Nanobody substitutions against a Klebsiella/Raoultella PTS EIIA type-2 domain-containing protein

Target sequence: MFGEVGNLLYRHGFVESTYLSALISREENNPTAMQLERIGVAIPHVDVEHIKEEKLVVVTCPEGIEFKQAEDPDEVMSVQVIFFLLLKEKDAHIDFLMKMIGLFRQTDKMDAILKASSPSVVKTLLEEVIN

Starting nanobody (VHH), numbered sequentially along the chain: QVQLVETGGGLVQAGGSLRLSCAASGNIFSIIIMGWFRQAPGKQRELVAAISNSGKTKYADSVKGRFTISRDNTKGSVYLQMNSLKPEDTAVYYCAAILRIREYGYKMYWGRGTQVTVSS

A model of the two together, with the target as the first chain:
């Protein structure tokens, strides 16, 4: 999954050639997955040197993907929504968390993101929360 | 890990004011964001206000101009000044905190909640 997303982002010019290896290493050493009320989420991100353009990339996997838990990396958990943060400023992830804090508790909206039939539905749901 | 304890809830007449307080104990210096959520009967828990460790704030549209969030990072405390209260503000109010876990992980913690009831 990281390989496919990393290659896509590189082809679109959003990330440097070093992005994929940095992403894998960062998530292995500093996992980001956390359990919400119904689903698991992760926010994999790398240092700004690997990023060409700021983007938020949302990947959904209803069946779940195994991630190490942020609080206990010896444990794994199932993640259904992955937020790939392409950030160009140090500590910009705090701003992302500020924008998303309300959404993480709204189980009907998280379920809607997971069940969305198209990228435009996901974008609309996120714009309602982020704005 | 932190524990969050809310105080200041109660019964108030419409147009009145209340001040909610939330005290954190434990690993308070790992807290990067604190906030208030509320849940009315039959509704999902919704964000009311949040504040970052740098002082950035966010408010729900329904409370902008009436509620003010503030925090004391040295005490791990967050406050919600609620003015011009309306019956629709009736809910259980929950304190929340996001802590940094290691360098790049996060976890969200919740208090037990305090009831706010606004009578007409």
């Amino acid at each position: 999954m990281f390989g496919e997303v990393g290659n896509l982002l590189y082809r679109h010019g959003f990330v440097e050639s070093t992005y994929l290896s940095a992403l894998i290493s960062r998530e292995e050493n500093n996992p980001t997955a956390m359990q919400l009320e119904r689903i698991g989420v992760a926010i994999p991100h790398v240092d700004v040197e690997h990023i060409k353009e700021e983007k938020l990339v949302v990947v959904t996997c209803p069946e779940g993907i195994e991630f190490k838990q942020a609080e206990d990396p010896d444990e794994v958990m199932s993640v259904q929504v992955i937020f790939f943060l392409l950030l160009k400023e140090k500590d910009a992830h705090i701003d992302f968390l500020m924008k998303m804090i309300g959404l993480f508790r709204q189980t009907d909206k998280m379920d809607a993101i997971l069940k969305a039939s198209s990228p435009s539905v996901v974008k609309t749901l996120l714009e309602e929360v982020i704005n | 890990q932190v524990q969050l304890v809310e105080t200041g809830g109660g019964l108030v007449q419409a147009g009145g004011s209340l001040r909610l307080s939330c005290a954190a104990s434990g690993n308070i210096f790992s807290i990067i964001i604190m906030g208030w959520f509320r849940q009315a009967p039959g509704k999902q828990r919704e964000l009311v206000a949040a504040i970052s460790n740098s002082g950035k704030t966010k408010y729900a549209d329904s409370v902008k101009g009436r509620f003010t969030i503030s925090r004391d990072n040295t005490k791990g405390s967050v406050y919600l000044q609620m003015n011009s209260l309306k019956p629709e503000d009736t809910a259980v109010y929950y304190c929340a905190a996001i802590l940094r876990i290691r360098e790049y992980g996060y976890k969200m913690y919740w208090g037990r909640g305090t009831q706010v009831t606004v009578s007409s």

Structures and outcomes alike came from computational prediction, not from an assay.

Design 1. All told, the S54A, I98L, G105S variant was predicted to bind the target more weakly than its parent, the starting nanobody. In CDR3, Ile98 had packed against target Leu97 and Ile101, and leucine kept only Leu97. Ser105 added a hydrogen bond to the target Pro31 backbone, but neighbouring Tyr104 lost target Asn30. Position 54 in CDR2 made no lasting contact either way. Lost packing may have outweighed the new bond.

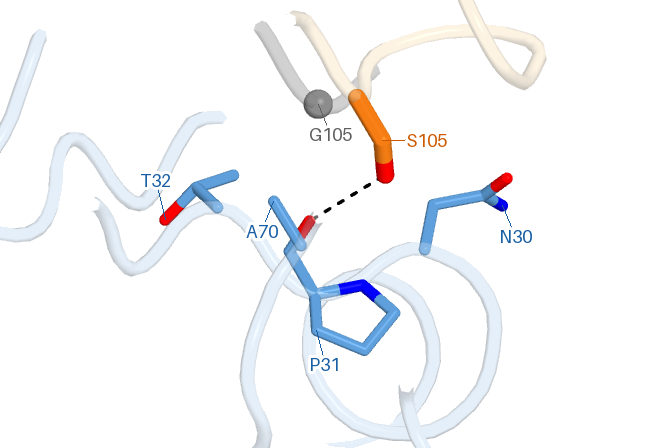
G105S near target Asn30, Pro31, Thr32 and Ala70, with the old side chain gray, the new one orange and target residues blue. Here and below, any dashes link polar atoms that lie close in one sampled model; the text goes by what most predictions agree on, which may be fewer bonds.

Design 2. Variant S52R, R102S, Y104R on the binder; predicted affinity roughly matched the parent's. Arg52 in CDR2 kept serine's contact with target Met98, reached Ile94 and formed a salt bridge with Asp95. In CDR3, Ser102 gave up arginine's hydrogen bonds to the target Ala70 and Glu71 backbone and its packing on Pro73. Arg104 bonded to target His45 and Asp47, but put a positive charge beside Arg26, tyrosine's former hydrogen-bond partner. Gains and losses may have cancelled, and the parent stayed.

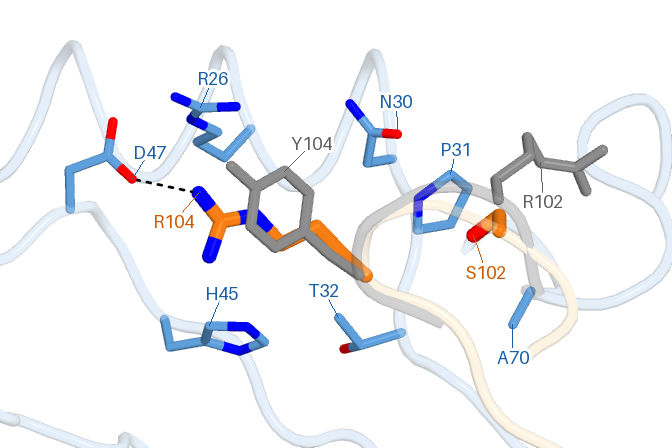
Y104R and R102S with target Arg26, Asn30, His45, Asp47 and Ala70.

Design 3. With G105W, affinity for the target was expected to fall sharply. Gly105 in CDR3 had grazed target Pro31, Thr32 and Ala70, whereas the variant could not be placed reliably on the target. Since the design with serine here had also lost ground, this turn may need glycine's small size or backbone freedom.

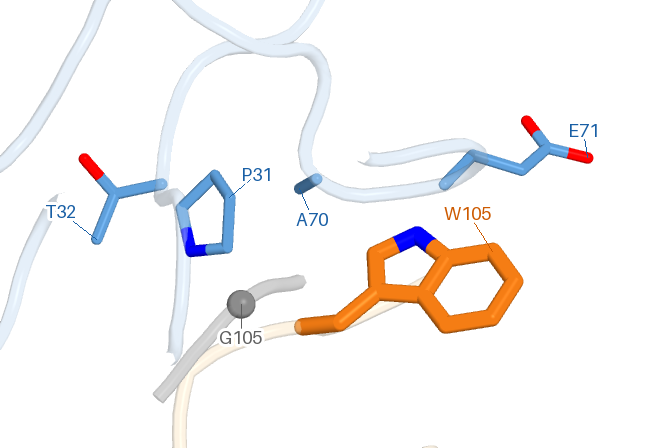
G105W beside target Pro31, Thr32, Ala70 and Glu71.

Design 4. The K58H variant was predicted to bind more weakly. Lys58 in CDR2 had lain against target Met98 and hydrogen-bonded to the backbone of Lys99 and Val129. Histidine made neither bond and only brushed Met98 and Val129. Its short, mostly neutral side chain was probably a poor substitute for a flexible, charged donor.

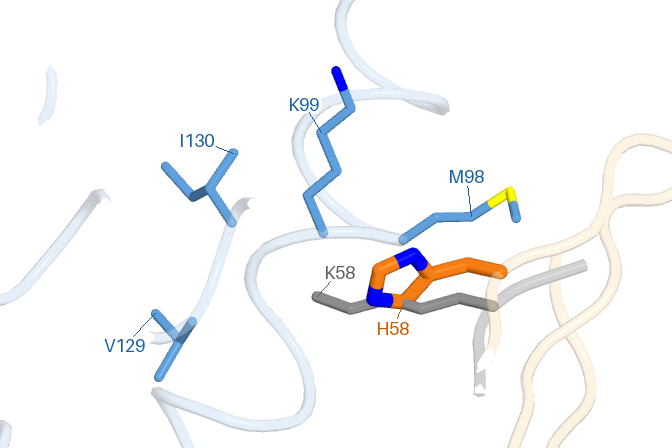
K58H with target Met98, Lys99, Val129 and Ile130.

Design 5. Variant I101K on the binder; computed affinity decreased relative to the parent. Ile101 in CDR3 had only skimmed target Ala70 and Glu71, and lysine found no stable partner, despite the nearby acid. Adjacent Arg102 lost its bond to target Ala70 and its packing on Pro73, suggesting that isoleucine helped position the loop.

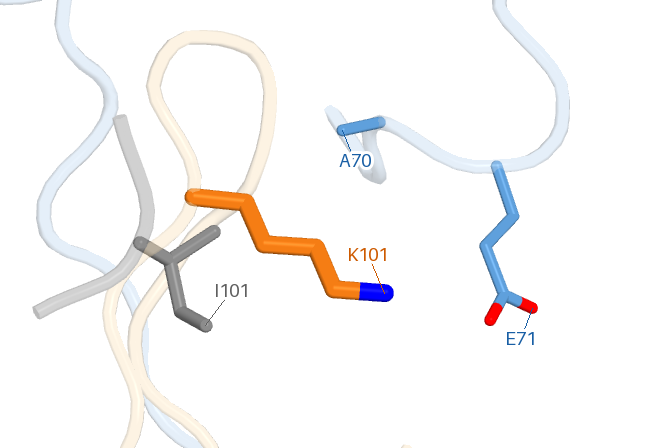
I101K near target Ala70 and Glu71.

Design 6. With I51P, S52N and Y109I, affinity was expected to decrease. In CDR2, position 51 remained marginal to the interface, while Asn52 lost serine's packing on target Met98. In CDR3, Ile109 lacked the hydroxyl with which tyrosine had bonded to target Glu71. The binder also shifted, gaining contacts around target Ile94 while framework Phe37 and Leu47 lost target Arg105 and Ile101, respectively. No single substitution could be blamed.

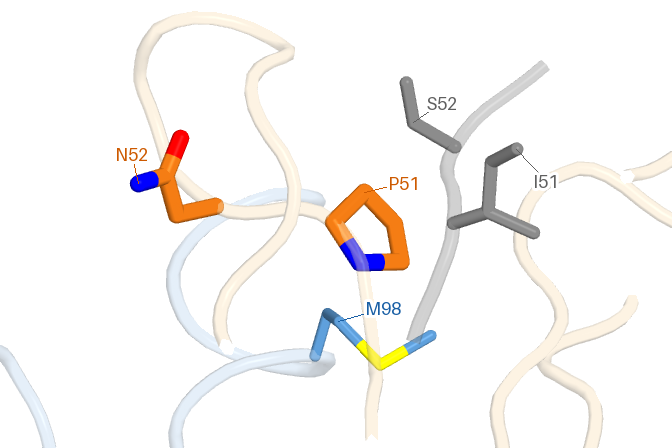
S52N and I51P near target Met98, with the old binder laid onto the new pose.

Design 7. Overall, the I32M, Y104R, Y106R variant bound more weakly in the prediction. Met32 in CDR1 packed on target Ile94 and Leu97, which isoleucine had only grazed, and Arg104 again traded the bond to target Arg26 for bonds to His45 and Asp47. Tyr106 in CDR3 had rested against target Ile43, His93 and Leu97. Arginine kept the hydrogen bond to His93 and the Leu97 contact but lost Ile43. A charge in this largely nonpolar patch was one plausible cost.

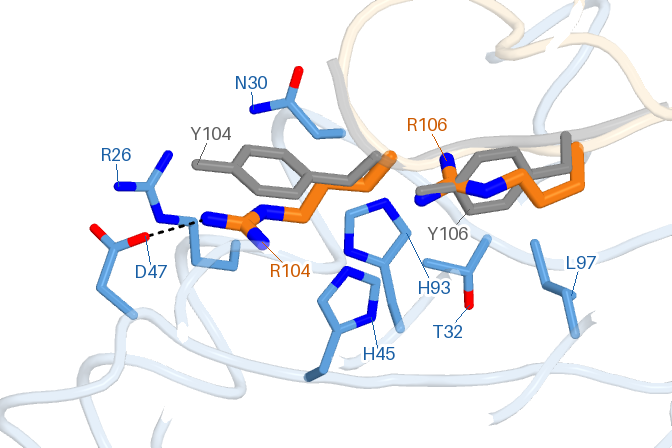
Y104R and Y106R with target Arg26, His45, Asp47, His93 and Leu97.

Design 8. Variant K58Y on the binder; modelled affinity fell below the parent's. Like histidine, tyrosine lost lysine's bonds to the target Lys99 and Val129 backbone and made only slight contact with Met98. New bonds from framework Arg45 to target Glu37 and Gln106 did not compensate. A rigid ring seemed unable to deliver a donor to those backbone groups.

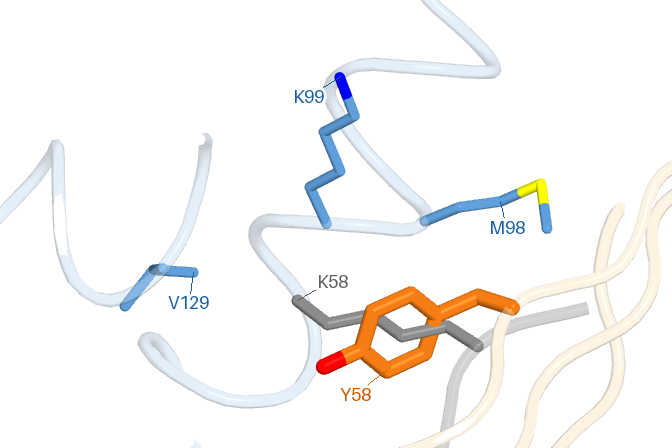
K58Y with target Met98, Lys99 and Val129.

Design 9. With K58R, affinity was expected to stay about the same. Arginine packed on target Met98 and Lys99, kept lysine's bond to the Val129 backbone, and bonded to the Ile130 backbone in place of Lys99. A long, positive hydrogen-bond donor appeared to be what this position needed. With no clear gain, Lys58 was kept.

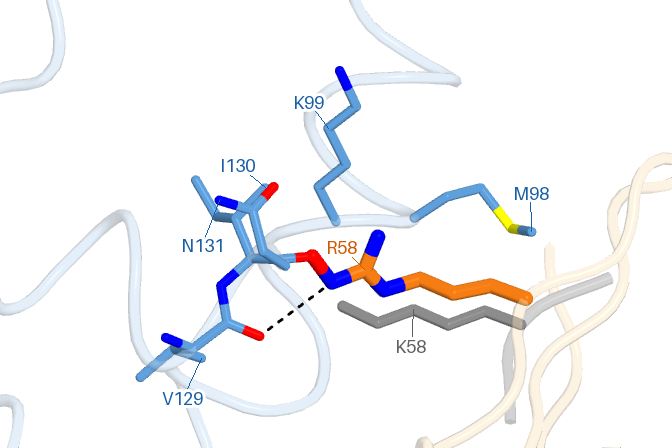
K58R with target Met98, Lys99, Val129 and Ile130.

Design 10. All told, the I51T, Y104R, Y106W variant was predicted to bind more strongly. Trp106 gave up tyrosine's hydrogen bond to target His93 for one to the Thr32 backbone, kept Ile43 and Leu97, and extended to Met34 and Phe104. Arg104 again paired with target Asp47 while lying near Arg26, and Thr51, like isoleucine, scarcely met target Met98. The larger ring filling a hydrophobic pocket was the likeliest explanation, though it was not tested alone. All three substitutions were carried into the new parent.

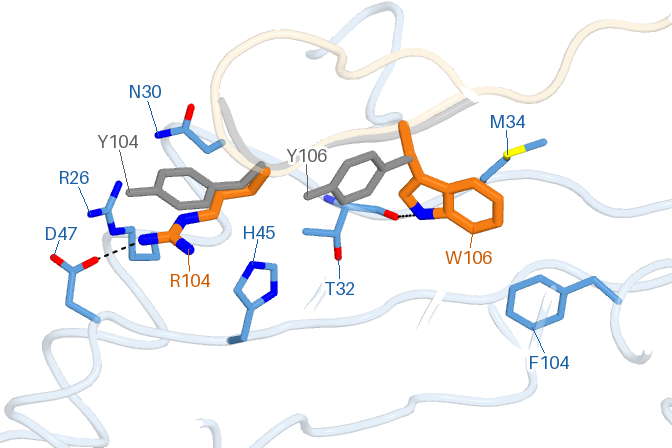
Y106W and Y104R with target Arg26, Thr32, Met34, Asp47 and Phe104.

Design 11. Variant I32V on the binder; predicted affinity was level with the parent's. Valine packed on target Ile94 as isoleucine had, so the extra carbon at this CDR1 position seemed dispensable. The parent kept Ile32.

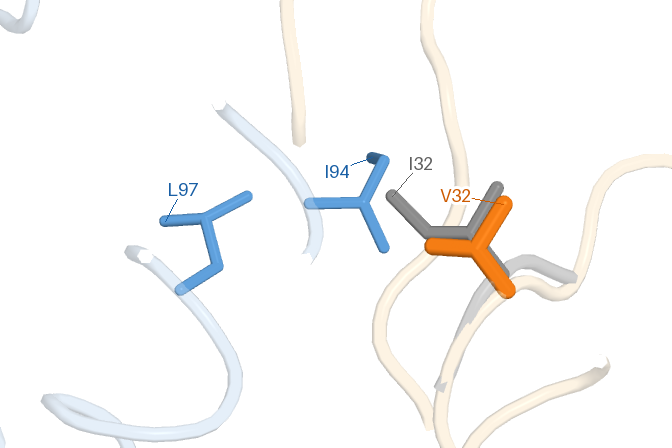
I32V beside target Ile94 and Leu97.

Design 12. With I33R, N53G and I101L, affinity was expected to drop steeply. Ile33 in CDR1 had sat against target Ile94, Leu97 and Met98, whereas binder Asn53 and Ile101 had made only glancing contacts. No dependable binding mode emerged for the variant. A charged arginine against that hydrophobic helix face was the main suspect, but the other substitutions could have altered the loops.

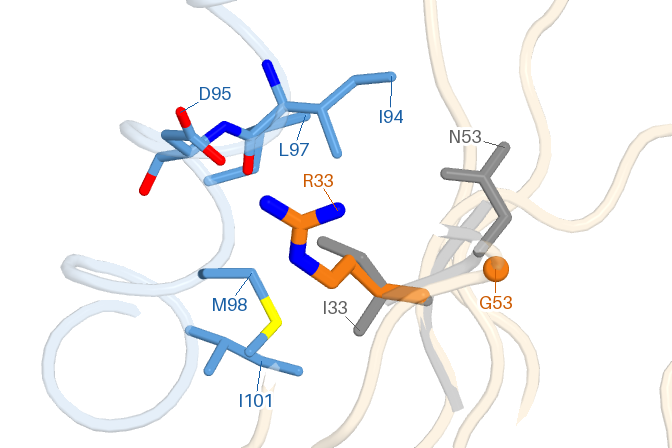
I33R and N53G near target Ile94, Asp95, Leu97 and Met98, with the variant laid onto the earlier design's pose.

Design 13. The R104S variant was computed to bind more strongly. Serine gave up arginine's salt bridge to target Asp47 and its contacts with His45, but stayed against Asn30 and hydrogen-bonded to Arg26, as the original tyrosine had. Replacing a like-charge approach to Arg26 with a hydrogen bond was apparently worth more than the salt bridge. This design became the parent.

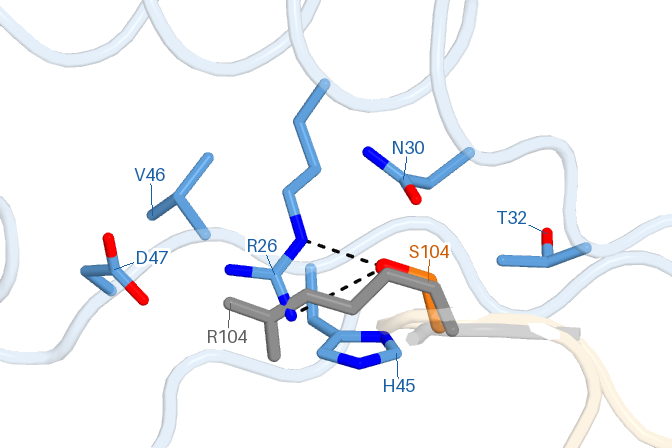
R104S with target Arg26, Asn30, His45 and Asp47.

Design 14. Variant I32W, I33V, R100F on the binder; predicted affinity fell far below the parent's. Ile32 and Ile33 had covered target Ile94, with Ile33 also reaching Leu97 and Met98, and Arg100 in CDR3 had formed a salt bridge with target Asp91. The variant's placement was too uncertain to assign contacts. Added bulk at 32, a shorter side chain at 33 and lost charge at 100 could each have contributed.

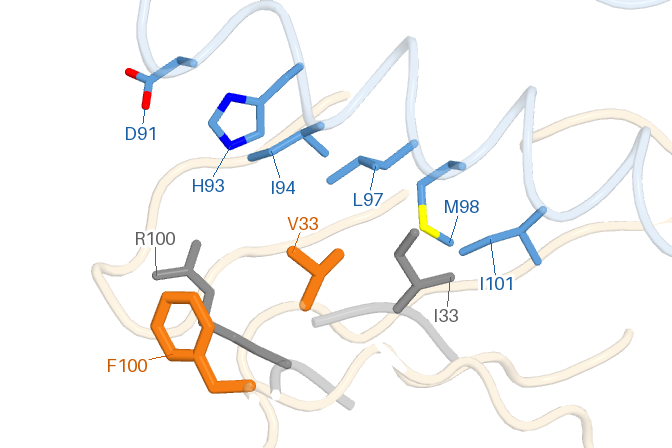
I33V and R100F with target Asp91, Ile94, Leu97 and Met98.

Design 15. With R102K, affinity was expected to decrease. Arginine had bonded to the target Ala70 backbone and lain against Pro73, whereas lysine lost both and merely brushed Asn29 and Asn30. The flat guanidinium group probably mattered more than charge alone. Serine here had carried no net cost in design 2, but other substitutions may have masked it.

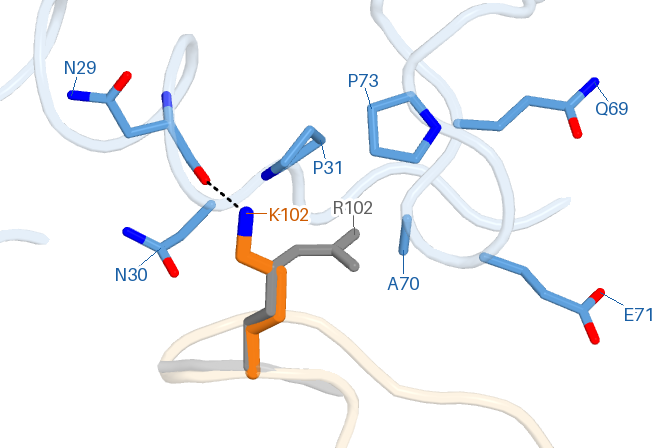
R102K with target Asn29, Asn30, Ala70 and Pro73.

Design 16. The I33L variant was predicted to bind more weakly. Leucine packed on the same target residues as isoleucine, Ile94, Leu97 and Met98, so the contacts did not explain the loss. A difference in fit from the altered branching was possible.

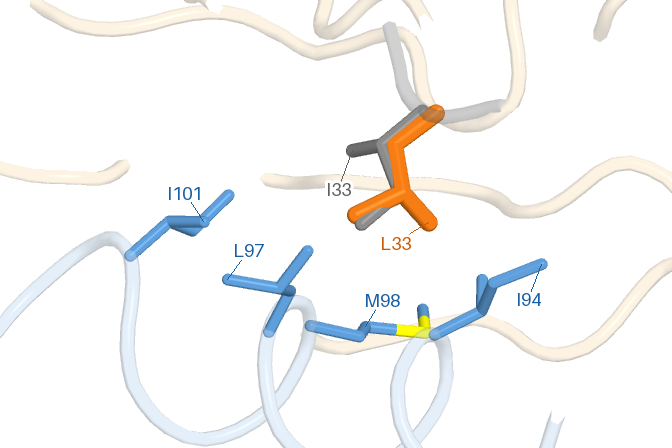
I33L with target Ile94, Leu97, Met98 and Ile101.

Design 13 was the best overall, with a confidently modelled interface and far stronger predicted binding than the start, from which it differed by I51T, Y104S and Y106W.

Final sequence: QVQLVETGGGLVQAGGSLRLSCAASGNIFSIIIMGWFRQAPGKQRELVAATSNSGKTKYADSVKGRFTISRDNTKGSVYLQMNSLKPEDTAVYYCAAILRIRESGWKMYWGRGTQVTVSS

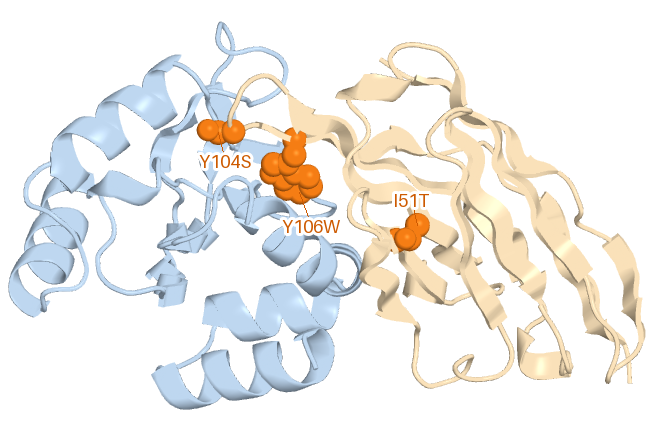
The final complex, with the target pale blue, the binder pale orange and side chains that differ from the start as orange spheres.

The predictions favored close hydrophobic cover of the target helix bearing Ile94, Leu97, Met98 and Ile101. Isoleucine was preferred at binder position 33, and isoleucine or valine served at 32. Binder Phe37, Leu47, Ala50 and Ile98 also packed on this helix. At 106, the favored design placed tryptophan against target Met34, Ile43, Leu97 and Phe104.

Around this core, the predictions favored lysine or arginine at 58 for target backbone hydrogen bonds, arginine at 102 for Ala70 and Pro73, and a neutral hydroxyl at 104 facing Arg26. Binder Lys56, Arg100 and Lys107 paired with target Asp95, Asp91 and Glu71, respectively, though none was tested alone. The predictions disfavored bulk at Gly105, rings at 58, lysine at 101 or 102 and leucine at 33. Less certainly, since other substitutions accompanied them, they also argued against arginine at the hydrophobic positions 33 and 106.